# A nanobody against an acyl carrier-related protein from Dorea longicatena

The starting design was a 126-residue nanobody that sat against a largely helical face of its target, the peptide maturation system acyl carrier-related protein of Dorea longicatena.

Target sequence: MNEEEKLKQIIIKVGGDYEYIRAHPKEKLLGRKIGLWARDLLIIYFEIKKELNINIPENMIINGEFDTYEGIEKIVMDN

Starting nanobody: QVQLVESGGGLVQAGDSLRLSCAASGRLPGVQFDGWFRQALGKEREFVAVIDNSDGGTYYTDSVKGRFTISRDNAKNTVYLQMNSLKPEDTAVYYCARIRMFFGGVTDSGGIRFYWGQGTQVTVSS

Predicted structure:
């Protein structure tokens, strides 16, 4: 399973609409249109680190790179 | 300055159970999640379990599902990890965490803040 497919399954696991989210990569994941919750982002963070064997520093989350699909995809593809 | 103190670790044999506890020395306002993590020798710290303080919902890494249970006693500000059917691969230093998430405004970024304990060693012999 490639990295994009793993990311898709992680987003589906938390109840995200993957096709809409992928099509709107700059939309805020916690915004009203996508509607994910803080718990969902936390789970996505844990699942990416585990399933993709990627070390994501906590400061990267604090700096806001983890609040859109574009940010998450960049983290996944650059590792 | 609030400290998190883990207890309950030790040396056990495969198949045994242990219960870890993590008490905070004071209150941590704004914490939304309590979690357990572990770090085996030579590996990165990995997620084990988290509990959502708002509704008690839980989430576990796959390797511990059905064997480990996270729970919280709000009155004691204590989180527990019940570890059943322990395996040698569960050997690690176990850390508790309190997790606070920040959500930014229109122009601000969000983030995650972890408050870590000092760790407790769990060793499972075969």
């Amino acid at each position: 399973m490639n990295e994009e497919e793993k990311l898709k399954q992680i987003i589906i696991k938390v109840g995200g609409d993957y096709e809409y989210i992928r099509a709107h990569p700059k939309e805020k994941l916690l915004g009203r249109k996508i509607g994910l919750w803080a718990r969902d982002l936390l789970i996505i963070y844990f699942e990416i680190k585990k399933e993709l064997n990627i070390n994501i520093p906590e400061n990267m989350i604090i700096n806001g790179e983890f609040d859109t699909y574009e940010g998450i995809e960049k983290i996944v593809m650059d590792n | 300055q609030v400290q998190l103190v883990e207890s309950g670790g030790g040396l056990v044999q495969a198949g045994d159970s242990l219960r870890l506890s993590c008490a905070a020395s004071g209150r941590l306002p704004g914490v939304q999640f309590d979690g357990w993590f572990r770090q085996a020798l030579g590996k990165e710290r990995e997620f084990v379990a988290v509990i959502d303080n708002s509704d008690g919902g839980t989430y576990y890494t796959d390797s511990v599902k059905g064997r480990f249970t996270i729970s919280r006693d709000n009155a004691k500000n204590t989180v527990y990890l019940q570890m059943n059917s322990l395996k040698p691969e569960d050997t690690a230093v176990y850390y508790c965490a309190r997790i606070r998430m920040f959500f930014g405004g229109v122009t601000d970024s969000g983030g995650i803040r972890f408050y870590w304990g000092q760790g407790t060693q769990v060793t499972v012999s075969s």

Numbering runs sequentially along each chain and follows no antibody scheme. The nanobody's F33 in CDR1, with I99, M101 and F103 in CDR3, covered a hydrophobic target patch formed by L30, A38, L41 and L42. Framework residues F37 and F47 joined V50 of CDR2 around the target's F46. Also in CDR2, D52 and D55 formed salt bridges with target R39, and Y59 reached target K13, I43 and E47. The later part of CDR3 ran along the target's Y45, E58, I61, N63 and G64.

All structures and effects described here came from computation, not from experiment. Each mutant was built on the best design so far, the incumbent, and compared with it.

## V50F + D52E + G110V

At first look, V50F + D52E + G110V seemed to help predicted binding. Where V50 had touched only target F46, the larger F50 also lay against R39, L42 and I43. E52 preserved the salt bridge to target R39. Position 110 exchanged a backbone hydrogen bond with target G64 for one with D67, and its new side chain met target L41. Fuller burial of hydrophobic surface was a plausible cause, although no change was tested alone. All three were carried forward in the new incumbent.

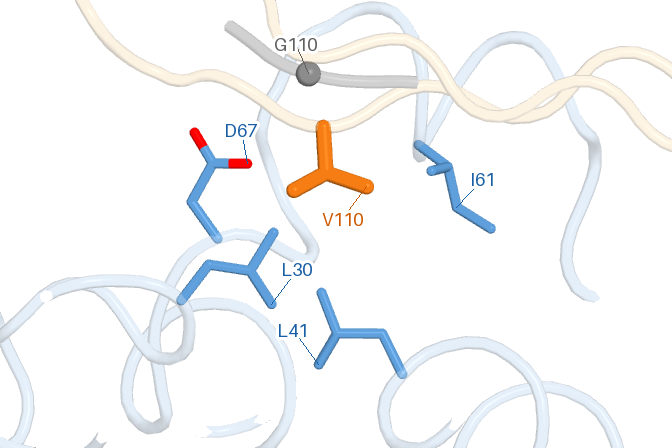
G110V beside target L30, L41, I61 and D67, with the old side chain gray, the new one orange and target residues blue. Only one of the repeated predictions is pictured each time, with dashes for its possible hydrogen bonds; the text follows the consensus of the predictions, so the two can differ.

## D108Y

D108Y seemed to leave predicted affinity intact. The aspartate had only grazed target D67, and the tyrosine did no more than brush L30 and D67. Elsewhere, the nanobody's F33 lost contact with target A38. Position 108 appeared too peripheral for a ring to add much, and the incumbent stayed.

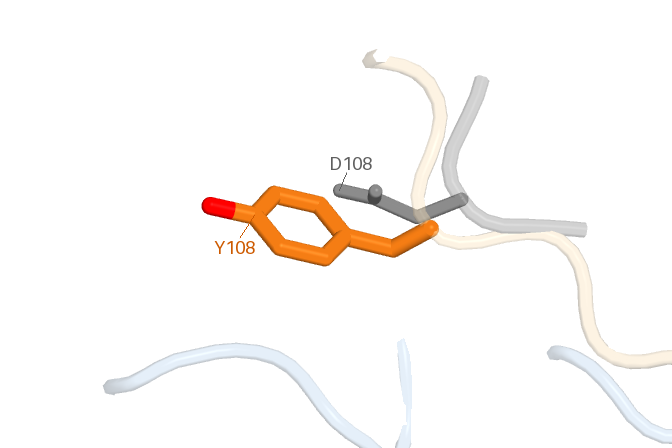
D108Y, with no target residue near enough to be drawn.

## F33Y + F114G

As far as modelled binding went, F33Y + F114G was severely detrimental. In the incumbent, F33 rested on target A38, R39 and L42, and F114 on Y45, F46 and E58. The mutant could not be placed reliably on the target, so its contacts were unknown. Glycine removed a whole aromatic side chain, while tyrosine added a hydroxyl that might have been awkward to bury; either or both could have been responsible.

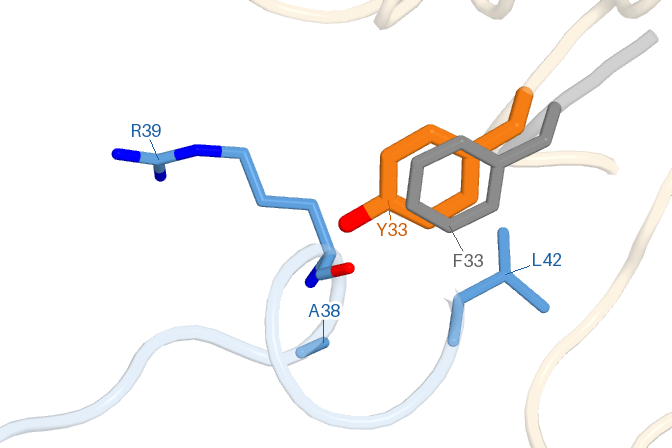
F33Y with target A38, R39 and L42.

## D55T

On a quick assessment, D55T looked neutral for predicted binding. The threonine gave up a salt bridge to target R39 and found no lasting partner. The nanobody's E52 already paired with that arginine, which may have made a second carboxylate dispensable. D55 was retained.

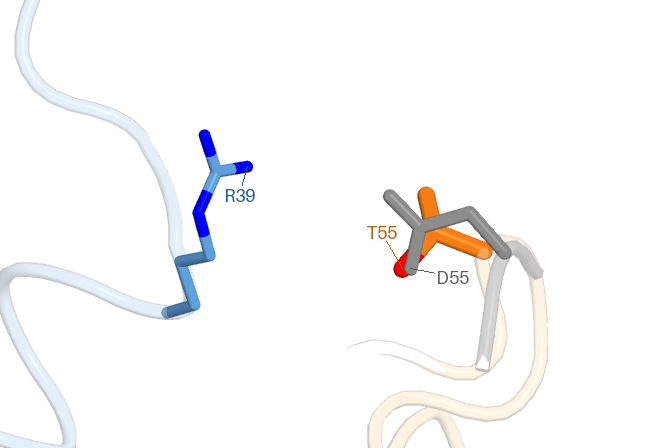
D55T next to target R39.

## Y59R + G111S

Y59R + G111S appeared to diminish computed affinity. R59 still touched target I43 but lacked the tyrosine's hydrogen bond to E47, and formed no salt bridge in its place. S111 turned a glancing contact with target I62 into packing and a hydrogen bond to its backbone. Elsewhere, I112 gained target L42, while F50 lost its packing against target F46 and E52 against R39. The gains apparently did not offset the disturbance around CDR2, and neither change was kept.

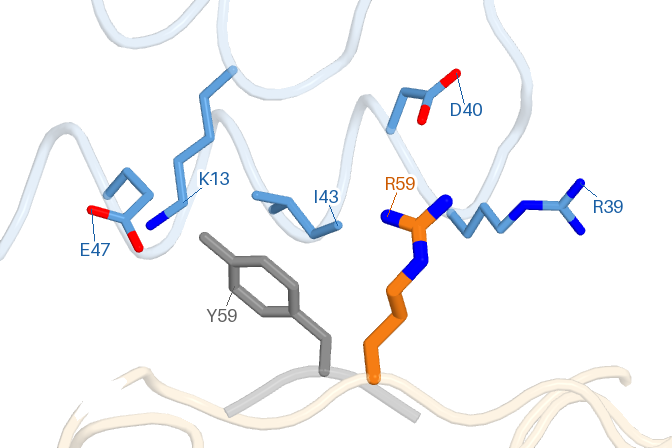
Y59R among target K13, R39, D40, I43 and E47.

## D108S + S109E

For predicted binding to the target, D108S + S109E was neutral. Both new side chains merely skimmed target I62, with S108 also near N63. The hydrogen bonds to target D67 from S109 and from the backbone of V110 disappeared. That this cost so little suggested a tolerant stretch of loop. The incumbent was unchanged.

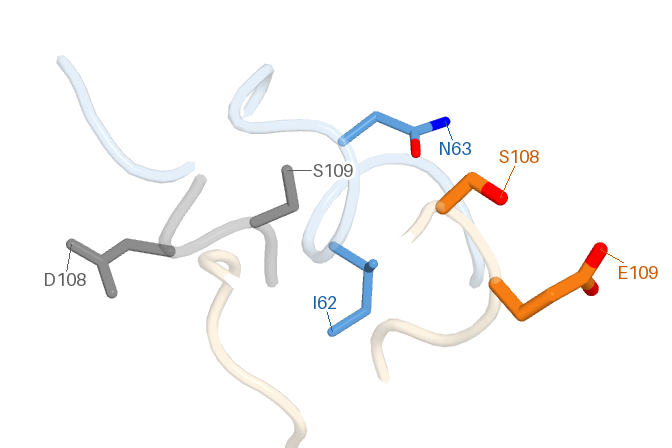
S109E and D108S near target I62 and N63, with the old binder laid onto the new pose.

## T107R + I112T

A first reading of T107R + I112T indicated harm to modelled binding. R107 lost the backbone hydrogen bond to target K28, and T112 lay against target I62 instead of Y45. The nanobody shifted on the target, its F103 gaining L41 and its M101 leaving A38. A smaller, more polar residue at 112 may have unseated the loop, though the pair did not separate that effect from the arginine's. Both changes were dropped.

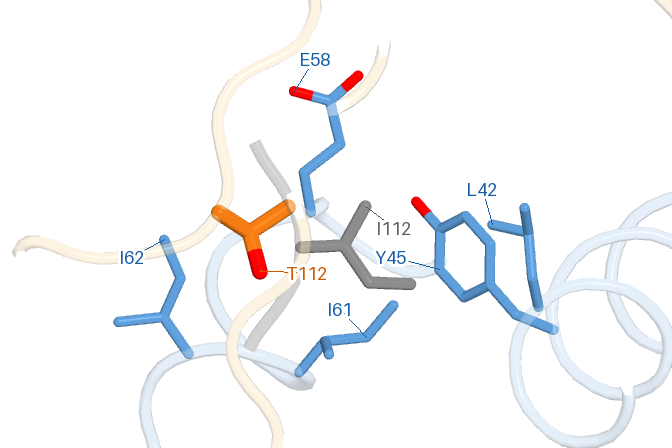
I112T with target L42, Y45, E58, I61 and I62.

## F33Q + F50L + M101F

F33Q + F50L + M101F seemed to lower predicted affinity. Of their former target partners, position 33 kept only R39 and position 50 only L42 and I43, whereas F101 touched A38 and L42 as methionine had. The hydrogen bond from Y59 to target E47 was also lost. New contacts, including a salt bridge from the nanobody's E46 to target K50 and packing of W116 against target F46, apparently could not replace two central rings. The incumbent stood.

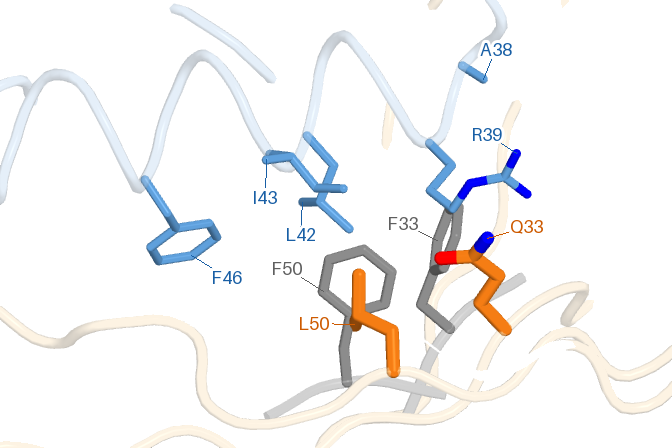
F50L and F33Q against target A38, R39, L42, I43 and F46.

## F50I

In terms of computed binding, F50I was detrimental. Phenylalanine had spanned target R39, L42, I43 and F46, but isoleucine reached only L42. Nearby, E52 stopped packing against target R39 and Y59 lost its bond to E47. Hydrophobic character alone seemed insufficient, probably because a compact, branched side chain could not cover successive helical turns as the ring did.

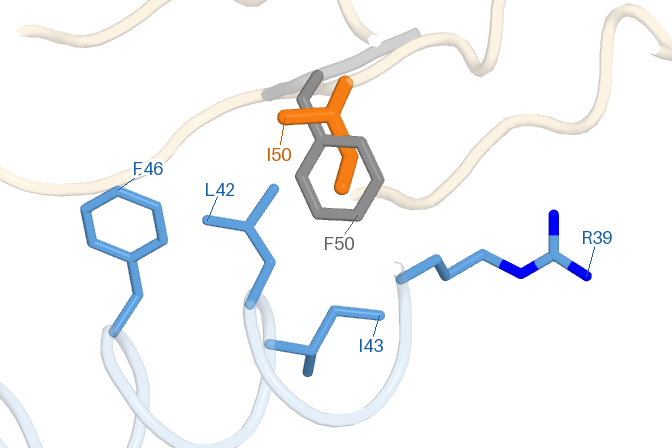
F50I facing target R39, L42, I43 and F46.

## F50L

On brief inspection, F50L seemed to hurt predicted binding. Introduced alone, the leucine held no stable contact with the target, and packing was also lost between E52 and target R39 and between I112 and target Y45. This second aliphatic replacement strengthened the inference that the site favored a broad aromatic face. F50 remained.

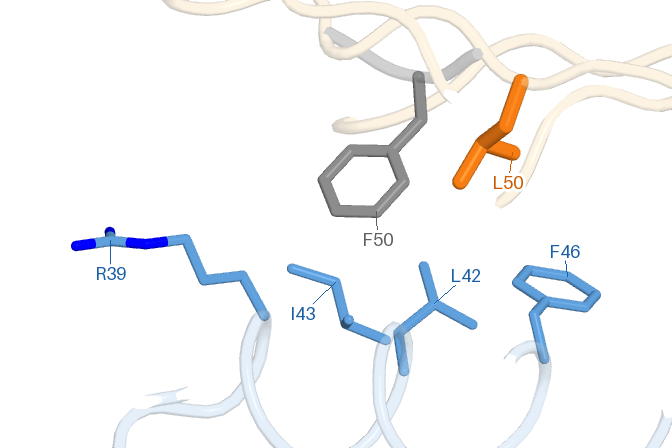
F50L facing target R39, L42, I43 and F46.

## F33T

F33T appeared to weaken modelled affinity. The short, polar threonine kept none of the ring's contacts with target A38, R39 and L42. Although F114 picked up target L42, F50 lost target F46 and Y59 its bond to E47. F33, which was retained, therefore seemed both to cover the helix and to steady neighboring contacts.

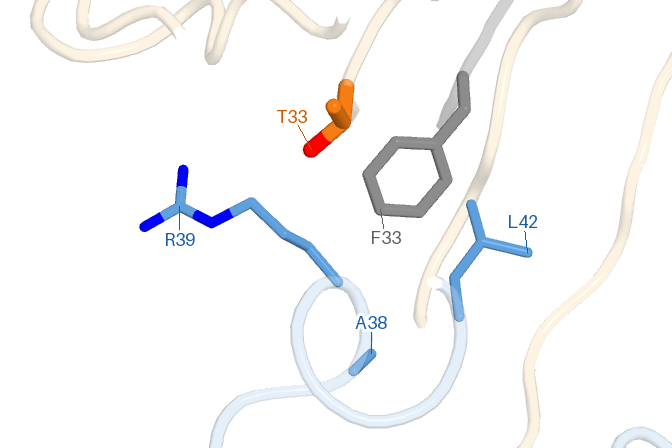
F33T beside target A38, R39 and L42.

## Y59V

Where predicted binding was concerned, Y59V was unfavorable. Valine preserved the contact with target I43 but had no hydroxyl to offer E47. Packing of E52 against target R39 and the backbone bond from V110 to target D67 also went. As with arginine, touching I43 seemed not to be enough, and the incumbent kept the tyrosine, which supplied both packing and a hydrogen bond.

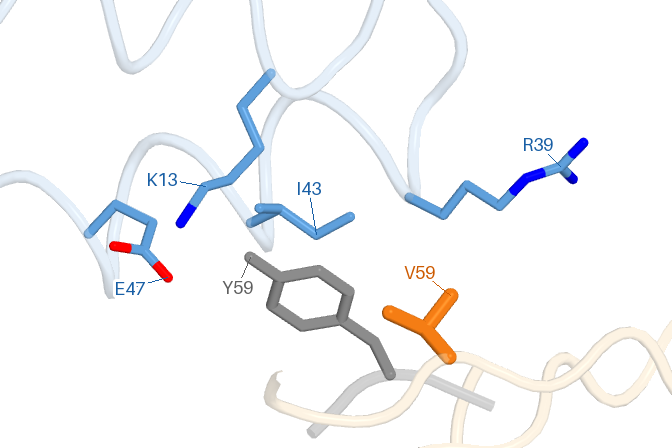
Y59V with target K13, R39, I43 and E47.

## I112S

An initial look at I112S suggested that it impaired computed binding. Serine left target Y45 for I61 and I62, and the nanobody again moved. Its F103 gained target L41 and D67, while M101 lost target A38 and D62 lost a salt bridge to target K13. The resemblance to the mutant carrying T112 implied that a sizeable hydrophobic side chain here helped to seat CDR3. I112 stayed.

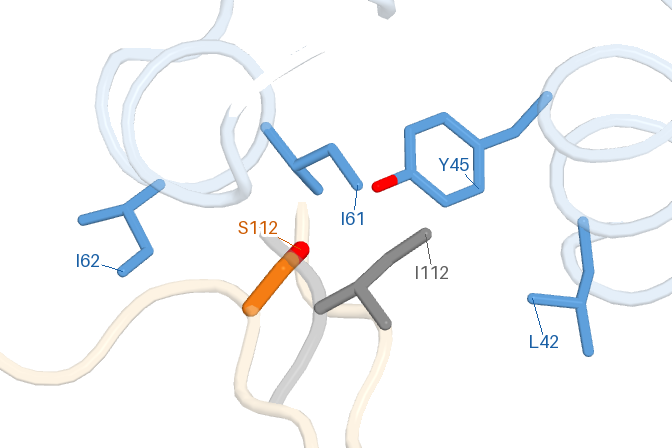
I112S among target L42, Y45, I61 and I62.

## T107G + S109H

T107G + S109H seemed to enhance predicted affinity. Glycine kept the backbone hydrogen bond to target K28, which needed no side chain. Histidine retained serine's bond to target D67, added one to the backbone of G64, and lay against K28, G64 and D67. Meanwhile, I112 moved from target Y45 to L42. An imidazole can both pack and hydrogen-bond, which plausibly suited these polar loops, but glycine's flexibility may also have contributed. Both changes entered the incumbent.

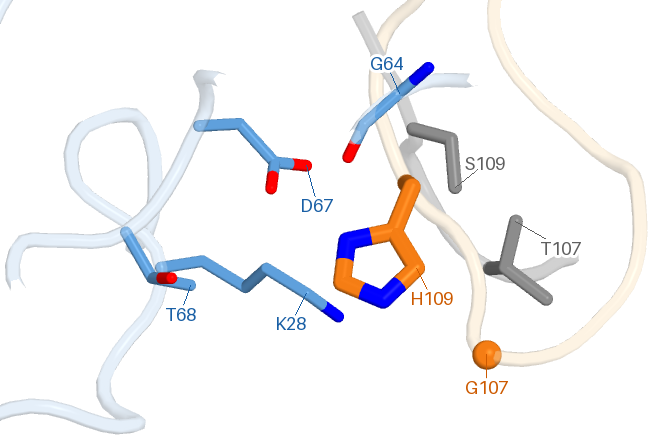
S109H and T107G with target K28, G64, D67 and T68.

## F50R

As for binding the target, F50R was predicted to be highly detrimental. The ring had covered target R39, L42, I43 and F46, and with arginine in its place no dependable arrangement of the complex emerged. A positive charge would presumably have been costly on a hydrophobic surface beside the target's own R39. The change was discarded.

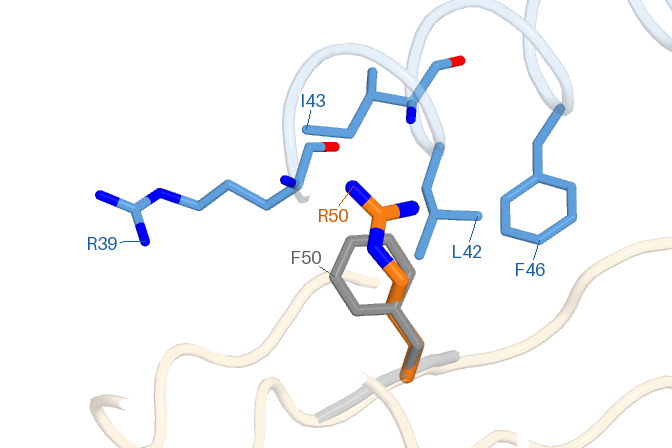
F50R laid onto the earlier design's pose, with target R39, L42, I43 and F46.

## M101V

At first pass, M101V seemed to aid modelled binding. Valine kept target A38 and L42 but gave up L41, and the backbone of D108 gained a hydrogen bond to target K28. A shorter, less flexible side chain may have let the loop settle more favorably, though the contacts explained the gain only in part. V101 was carried forward.

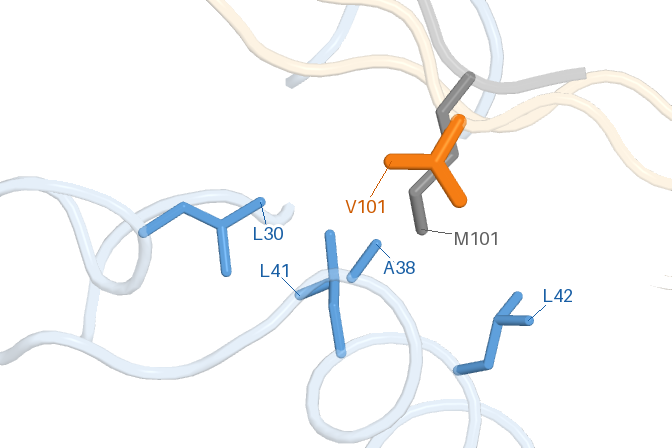
M101V beside target L30, A38, L41 and L42.

## G104E

G104E appeared to raise computed affinity. Neither the glycine nor the glutamate made persistent contact with the target, so the contacts offered no explanation. The mutant became the incumbent.

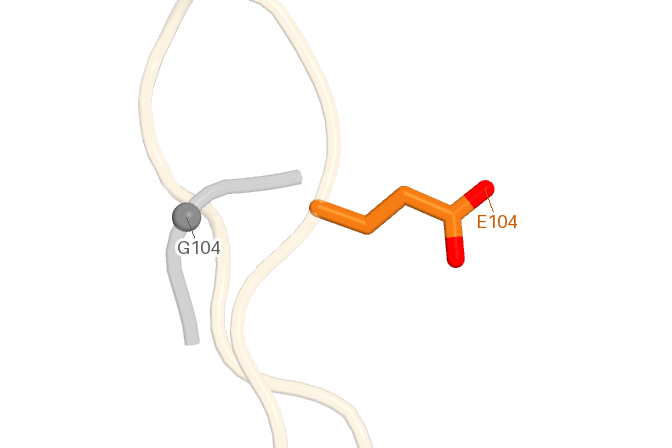
G104E, with the old binder laid onto the new pose and no target residue close enough to show.

## D108Y + H109L + F114R

With respect to predicted binding, D108Y + H109L + F114R was strongly detrimental. Y108 leaned on target K28, and L109 turned from target N63 and G64 toward L41, I61 and F66, with a backbone bond to D67. R114 kept target F46, lost Y45 and E58, and brought its charge close to target K49. Among other rearrangements, V101 lost target A38 and L42. Lost aromatic packing and charge repulsion at 114 were plausible causes, especially as D108Y had earlier been neutral, but H109L could not be excluded. None of the three was kept.

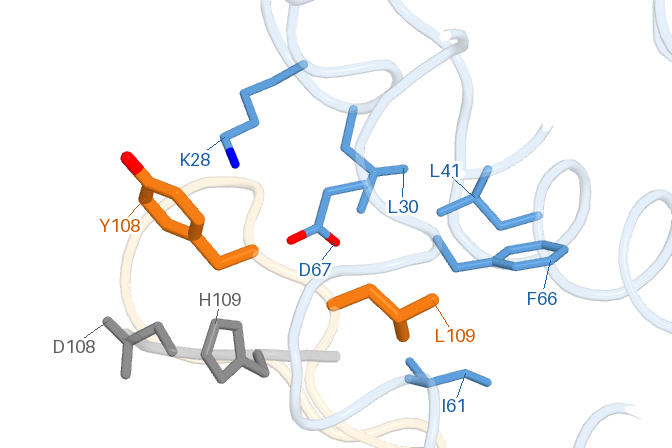
H109L and D108Y with target K28, L30, L41, I61, F66 and D67, the old binder laid onto the new pose.

## The resulting design and the target's preferences

The best design overall carried V50F + D52E + M101V + G104E + T107G + S109H + G110V. It was predicted to bind far better than the starting nanobody, and its interface was modelled with confidence.

Final sequence: QVQLVESGGGLVQAGDSLRLSCAASGRLPGVQFDGWFRQALGKEREFVAFIENSDGGTYYTDSVKGRFTISRDNAKNTVYLQMNSLKPEDTAVYYCARIRVFFEGVGDHVGIRFYWGQGTQVTVSS

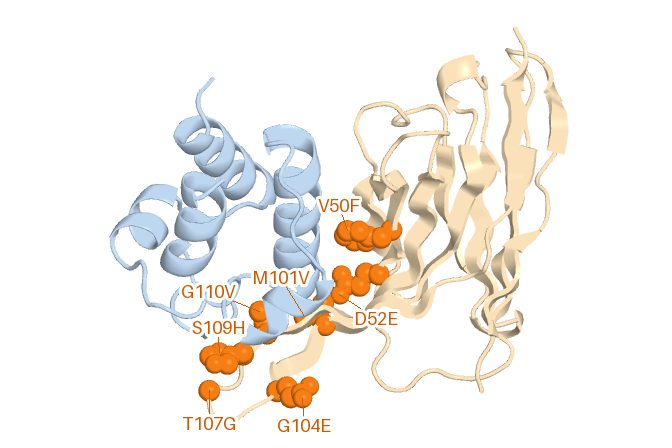
The final complex, with the target pale blue, the binder pale orange and side chains that differ from the start as orange spheres.

The predictions favored aromatic cover of the target helix running from A38 to F46. On the nanobody, this meant phenylalanine at 33 and 50, flanked by a tyrosine at 59 that bonded to target E47 and an acidic residue at 52 that paired with target R39. In CDR3 they favored a compact valine at 101 and a hydrophobic isoleucine at 112. G107, H109 and V110 against the target's loops, and F114 against its Y45 and F46, were supported only by combined changes, while E104 helped for no visible reason.

The predictions disfavored aliphatic or positively charged replacements for F50, small polar residues at 33 or 112, and loss of the tyrosine at 59. Both mutants that removed F114 fared far worse, although each carried other changes. Positions 55 and 108 tolerated the replacements tried, which suggested more freedom at the rim of the interface than in its hydrophobic center.